# Reviewing a nanobody interface with a NIPSNAP domain-containing protein

This site on a NIPSNAP domain-containing protein is a mostly helical surface where acidic and polar side chains sit beside leucines and alanines. A binder has to cover the nonpolar patches while leaving the charged groups next to them with water or a hydrogen-bond partner. All structures and outcomes here come from a structural model, so they are plausible predictions that no measurement has checked.

Target sequence: MSAPVSTRAVEFRSYRLRPGTREDFHQLITATVMPMLRGWPMDVVRHGPSPHDRTSYLLIRAYADLDARQREQDAFYGSDQWREGPRQAVLDLIEEYLSVVIEMDTAVVDALRQE

Starting nanobody: EVQLLESGGGEVQPGGSLRLSCAASGFTLSDSWNSWYRQAPGKQREWVSTIFKSGYTTYAESVKGRFTISRDNAKNTLYLQMSSLRAEDTAVYYCARLSFGSSGGLSSSAADVWGQGTLVTVKP

Predicted structure:
Amino acid sequence: MSAPVSTRAVEFRSYRLRPGTREDFHQLITATVMPMLRGWPMDVVRHGPSPHDRTSYLLIRAYADLDARQREQDAFYGSDQWREGPRQAVLDLIEEYLSVVIEMDTAVVDALRQE
Amino acid sequence: EVQLLESGGGEVQPGGSLRLSCAASGFTLSDSWNSWYRQAPGKQREWVSTIFKSGYTTYAESVKGRFTISRDNAKNTLYLQMSSLRAEDTAVYYCARLSFGSSGGLSSSAADVWGQGTLVTVKP
């Protein structure tokens, strides 16, 4: 008998970054933003540059469900820590972004995680 | 060994301009993020502007459109061109090298090398 299967709401956030800035963005995200997200906490599954071009960057986060996603994002991005900290620097490097949310089994989410 | 040395401060009239310089030694500016901060009397040190390794720049809202950060890689020197100066710009200005790994982002807690500062006074 297999373990119970549960699903997560998984957000794929794709950024298009200003040309030439992706290394700076990755360093800002890794050094500053990731500790904030994970300390909040948010479940950051994976993040990094896309290999297919020089301007695309992906952030994958998992939530218990869509309501949890809404609550956690509103709390973090509305926080003084974000707004008075790295927000301006992050936004200055982004030309645009899109989010797509899909439901995934927890086992599939775990397979996507970075080491 | 690793040093940053600011210069170019002084007194100016409102609406005036100054260019601050920051000479780096012991490291290459273009290998790091470098910033200007300022500290007015009785206030905490606040972020003014950063130039990224790529050469892209970002500014605090209070100085956007009036200040320009730049870097001369051949001279290993960071600059802050200030224009349309106002009384509230009066402060000691510091250049800094940013260290990754800090949770402060572009805040002063991200800096691991500081200059000694140069005073800018905008007359009331």

In the starting design, which is the first running best, binder W33 in CDR1 and F52 and S54 in CDR2 gather around target D24. Other CDR2 residues reach target R18, T21, Q27 and D92, while CDR3 meets target Q27, A31, T32 and A89.

## 1. Y56F/F100R

Y56F in CDR2 with F100R in CDR3 makes no clear predicted difference, and neither is kept. Without the hydroxyl, the ring at 56 still lies against target R18 and T21 and adds D92 and L93. Arginine at 100 only grazes target Q27, where phenylalanine covered Q27 and A31. Elsewhere, binder K64 gains a salt bridge to target D92 and binder G105 a backbone hydrogen bond to target T32, while binder K53 loses its bond to Q27. These changes may cancel.

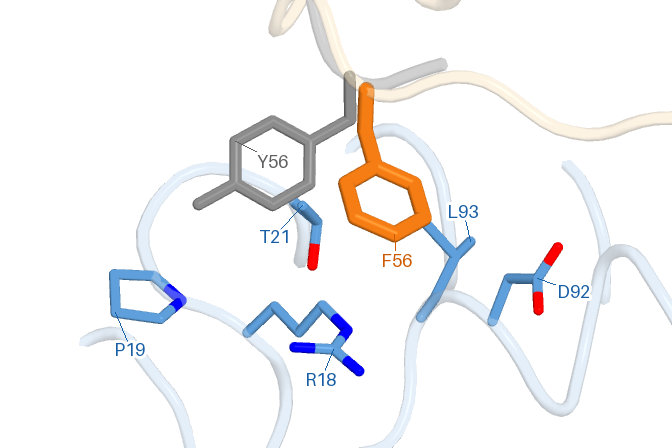
Y56F is shown near target R18, T21, D92 and L93, with the old side chain gray, the new one orange and target residues blue. In every panel, a dashed line is a polar contact in that particular model; the text goes by what most predictions agree on, which may be fewer bonds.

## 2. F52W/S54D

The CDR2 pair F52W/S54D is a predicted loss. Binder F52 rests against target D24 and L93, and binder S54 hydrogen-bonds to D24 through both backbone and side chain. The candidate cannot be placed reliably. Aspartate could repel D24 and tryptophan could crowd the site, but the two effects are not separated.

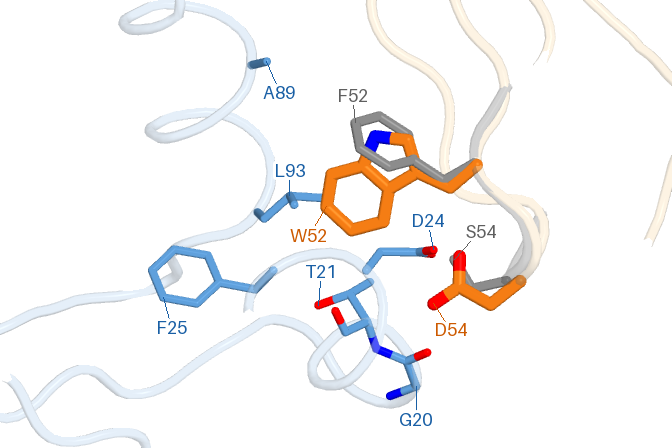
F52W/S54D is overlaid on the earlier pose, near target T21, D24 and L93.

## 3. T58R

T58R in CDR2 is computed to be unfavorable. Threonine sits against target D92 and hydrogen-bonds to it, whereas the arginine candidate has no dependable binding geometry. Although its charge complements aspartate, arginine is probably too long for this close contact.

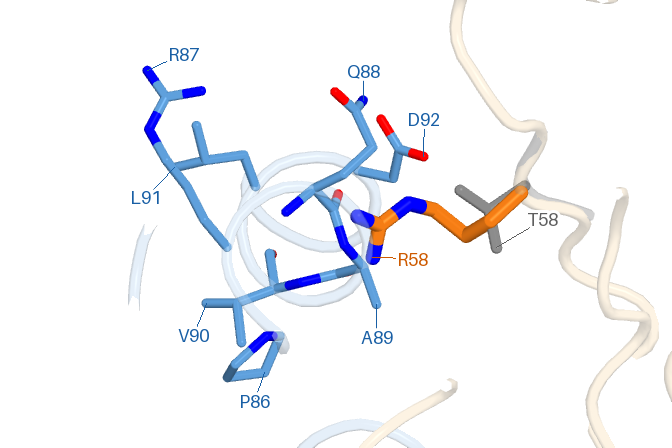
T58R is overlaid on the earlier pose, near target Q88, A89 and D92.

## 4. W33Q/G104M

With W33Q in CDR1 and G104M in CDR3, the nanobody is a poorer predicted binder. Binder W33 hydrogen-bonds to target D24 and covers D24 and L28, while binder G104 has no stable partner. The model finds no convincing placement after the swaps. Losing the indole's broad surface is a plausible cause, though methionine may contribute.

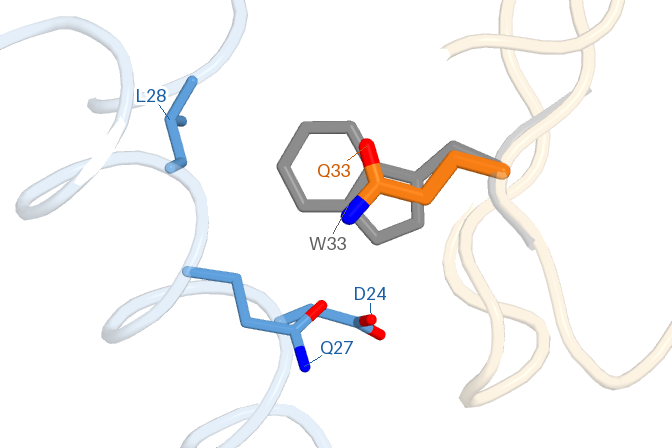
W33Q is overlaid on the earlier pose, beside target D24, Q27 and L28.

## 5. S103V

The predicted effect of S103V in CDR3 is neutral, so the start remains the running best. Serine only brushes target T32 and M36, and valine makes no lasting contact. This side chain seems to contribute little to the interface.

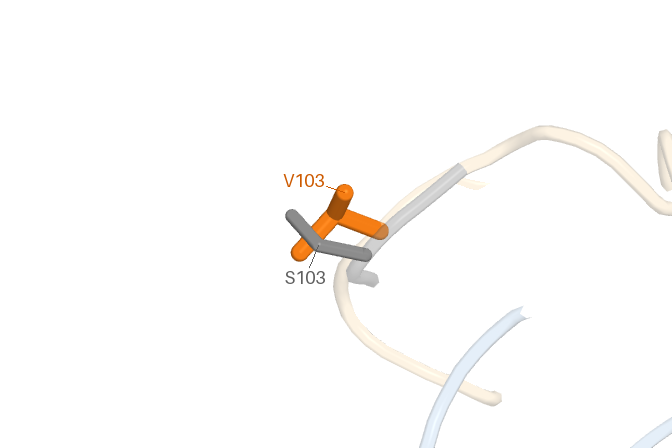
S103V is shown with no target residue close enough to draw.

## 6. Y56H

Y56H in CDR2 is a predicted gain and becomes the running best. Tyrosine lies against target R18 and T21. Histidine meets target T21 and L93 and hydrogen-bonds to the backbone of D92, and the backbone of binder G105 gains a bond to target T32. A smaller polar ring may fit better between the target's loop and helices.

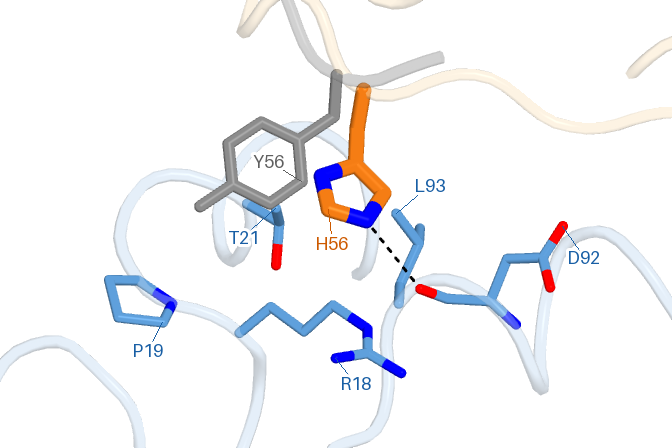
Y56H is shown among target R18, T21, D92 and L93.

## 7. K53Q

K53Q in CDR2 leaves predicted binding about level and is not kept. In the running best, lysine forms a salt bridge with target E23, while neutral glutamine only skims target D24 and Q27. The pose shifts: binder W47 meets target Q88, and the backbone bond to target T32 passes from binder G105 to S102. This rearrangement may offset the lost charge pair.

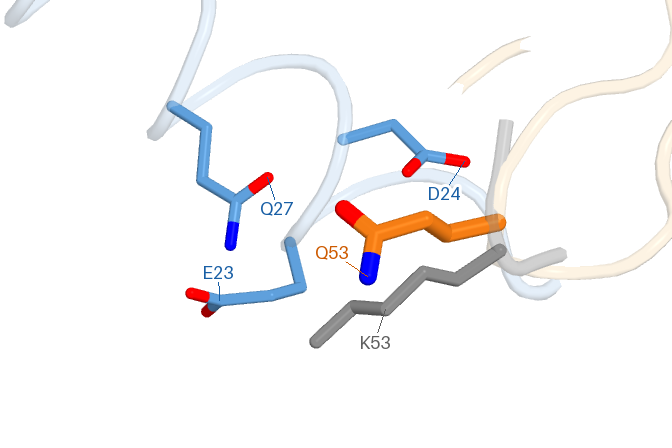
K53Q is shown beside target E23, D24 and Q27.

## 8. H56W/S102Y

Combining H56W in CDR2 with S102Y in CDR3 makes the candidate less likely to bind, by the model. Tryptophan retains histidine's contacts and adds target R18. Tyrosine at 102, like serine here, makes only glancing contact around target A31, and binder G105 loses its bond to target T32. Extra bulk at either position may disturb CDR3.

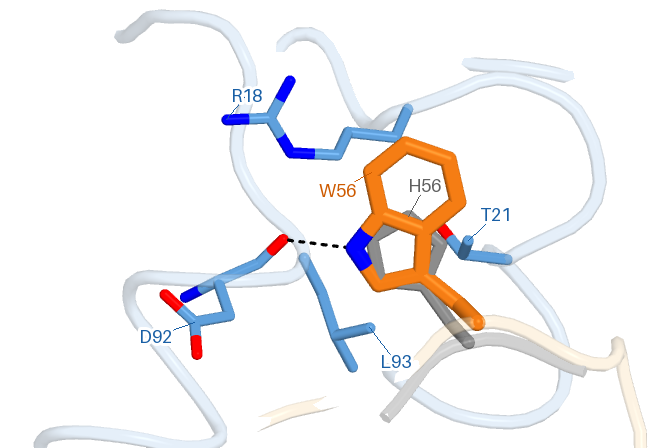
H56W is shown among target R18, T21, D92 and L93.

## 9. T58Y

T58Y brings a large predicted loss. Threonine fits against target A89 and D92 and hydrogen-bonds to D92, but with tyrosine no reliable complex emerges. Together with the arginine result, this suggests that CDR2 has little room here, even for another hydroxyl-bearing residue.

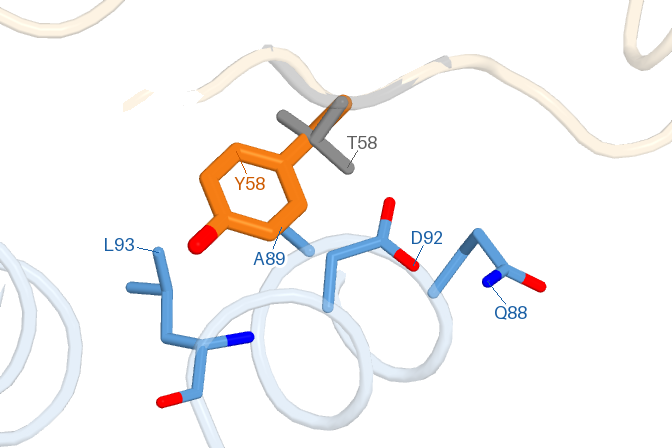
T58Y is overlaid on the earlier pose, near target Q88, A89, D92 and L93.

## 10. S54N/G105I

S54N in CDR2 with G105I in CDR3 is computed to be strongly unfavorable. Binder S54 bonds to target D24 and the binder G105 backbone to target T32, whereas the candidate's placement is uncertain. Asparagine may spoil serine's short-range geometry, or branched isoleucine may restrict a turn that glycine allows.

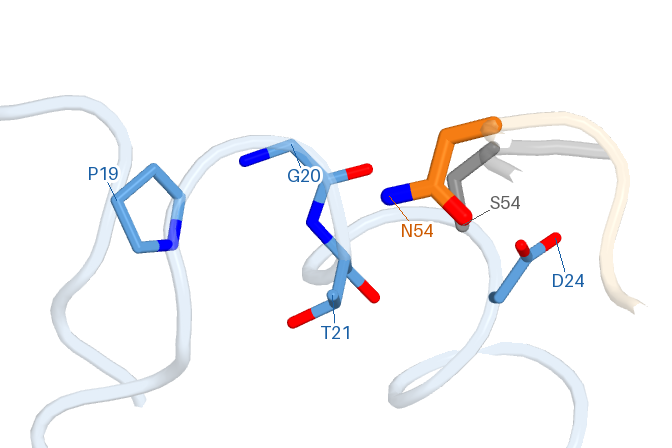
S54N is shown near target G20, T21 and D24.

## 11. Y59L/F100V

Y59L in CDR2 with F100V in CDR3 gives a better predicted binder, and both swaps join Y56H in the running best. Position 59 stays at the fringe of target Q88 and D92, and valine at 100 leans on target Q27 as phenylalanine does. Both swaps replace an aromatic ring with a smaller aliphatic group, but the contacts do not explain the gain, and neither can take sole credit.

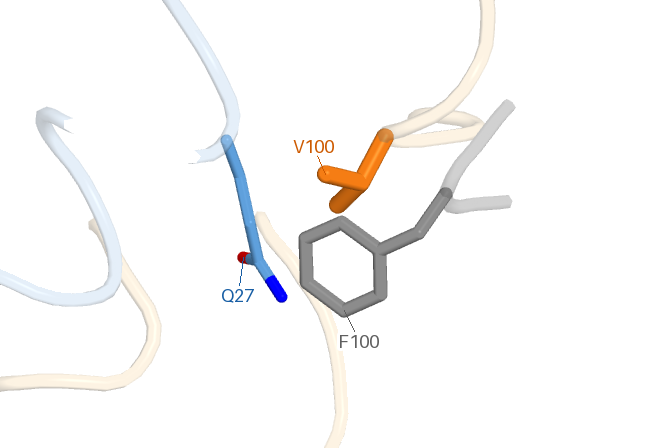
F100V is shown beside target Q27.

## 12. S102R

For S102R in CDR3, the predicted effect is negative. In the running best, the binder S102 backbone hydrogen-bonds to target T32. Arginine loses that bond and only grazes target A31, perhaps because its long, charged side chain displaces the loop.

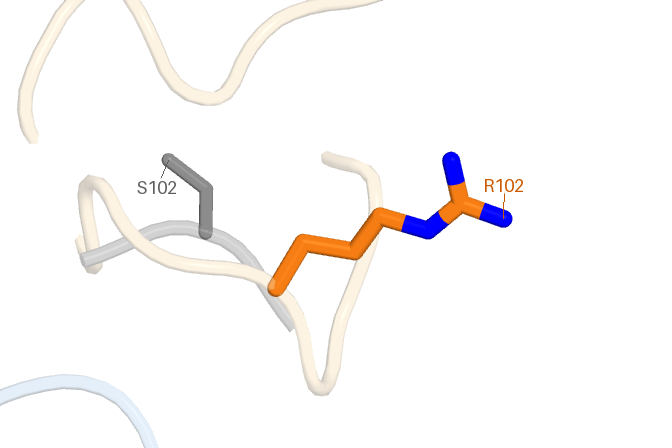
S102R is shown with no target residue close enough to draw.

## 13. F52I/S54N

By the model, F52I/S54N is far less likely to bind. The swaps alter two CDR2 partners of target D24: the ring that also covers target L93, and the hydrogen-bonding serine. No trustworthy pose results, and this pair alone cannot show which swap is responsible.

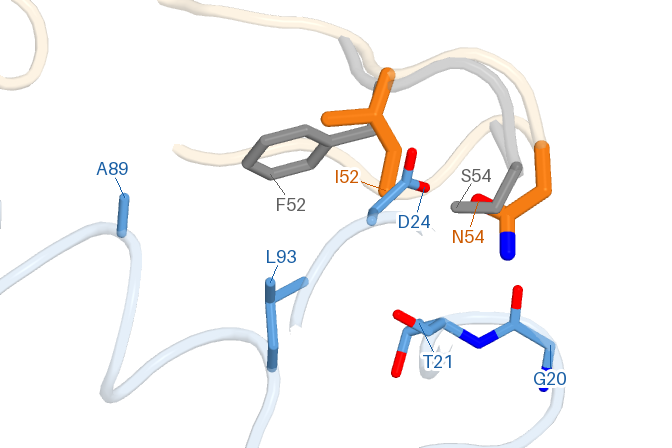
F52I/S54N is overlaid on the earlier pose, near target T21, D24 and L93.

## 14. H56Y

Returning to tyrosine with H56Y is a predicted loss, so histidine stays. Here histidine contacts target R18, T21 and L93. Tyrosine keeps these, reaches target D92, and hydrogen-bonds to R18 and the D92 backbone. The richer contacts do not account for the outcome, but the preference for histidine agrees with candidate 6.

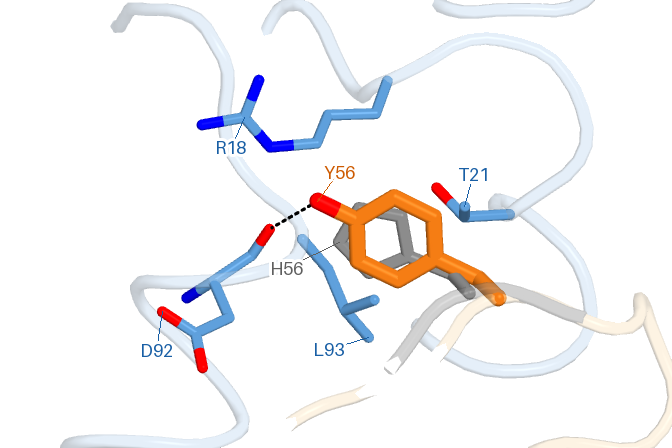
H56Y is shown among target R18, T21, D92 and L93.

## 15. F52I

F52I alone yields a much poorer predicted binder. Phenylalanine spans target D24 and L93, and with isoleucine the model cannot settle on a placement. This swap could therefore account for the loss in candidate 13, though that does not clear S54N. The flat ring's shape appears to matter beyond its hydrophobicity.

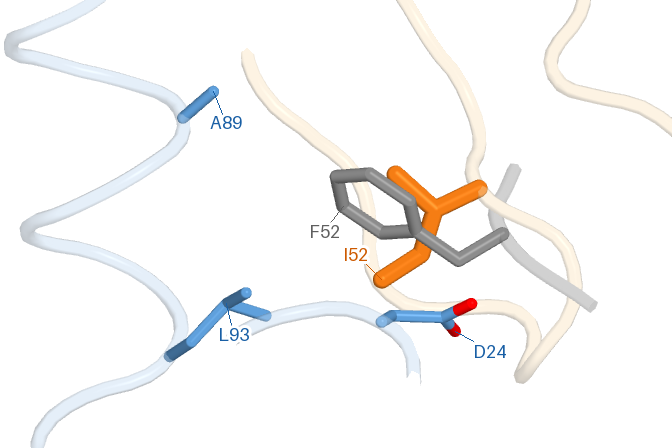
F52I is shown near target D24, A89 and L93.

## 16. K53T

K53T is computed to be unfavorable. Lysine makes a salt bridge with target E23 and a hydrogen bond to target Q27, while threonine bonds to target D24 instead. That contact from a short, neutral side chain apparently compensates less well than the rearrangement seen with glutamine.

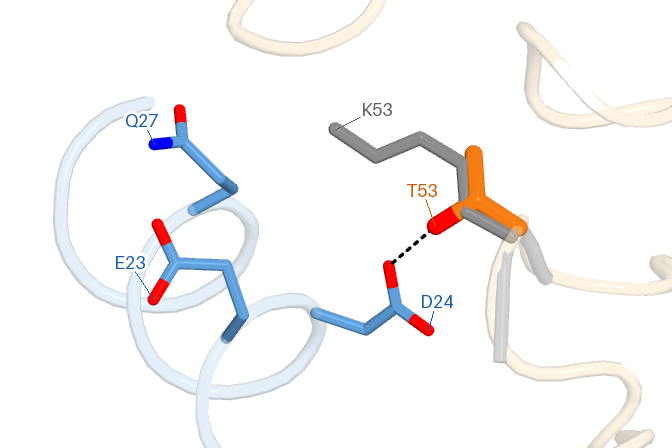
K53T is shown beside target E23, D24 and Q27.

## 17. G104A

G104A in CDR3 has a positive predicted effect and is carried forward. Glycine has no stable target contact, and alanine only brushes target T32. So light a touch hardly explains the gain, though the methyl group may steady the loop by limiting backbone freedom.

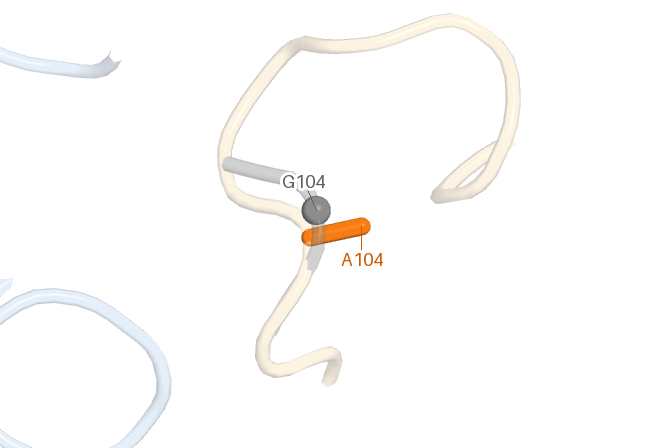
G104A is shown with no target residue close enough to draw.

## What the predictions favor

The overall best carries Y56H/Y59L/F100V/G104A. It is a far better predicted binder than the start, with moderate confidence in its modelled interface.

Final sequence: EVQLLESGGGEVQPGGSLRLSCAASGFTLSDSWNSWYRQAPGKQREWVSTIFKSGHTTLAESVKGRFTISRDNAKNTLYLQMSSLRAEDTAVYYCARLSVGSSAGLSSSAADVWGQGTLVTVKP

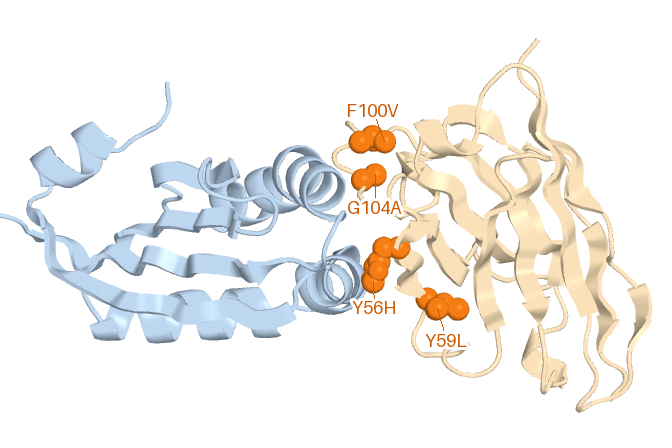
The final complex is shown with the target pale blue, the binder pale orange and side chains that differ from the start as orange spheres.

The predictions favor surrounding target D24 with the binder's indole at 33, phenyl ring at 52 and small hydroxyl side chain at 54, with the rings also covering target L28 and L93. Of these positions, only 52 is tested alone. Toward target D92, they favor histidine over tyrosine at binder 56 and compact threonine at 58. Binder K53 reaches target E23 and Q27, although glutamine is tolerated.

In CDR3, the favored design has small residues at 102, 104 and 105, with the S102 and G105 backbones bonding to target T32. Binder L106 covers target A89, and binder V100, supported only together with L59, meets target Q27.

The model argues against bulk at binder 58, isoleucine at 52, threonine at 53 and arginine at 102. Paired swaps also advise caution in replacing W33, S54 or G105. Added contacts alone are a poor guide to predicted binding at this site.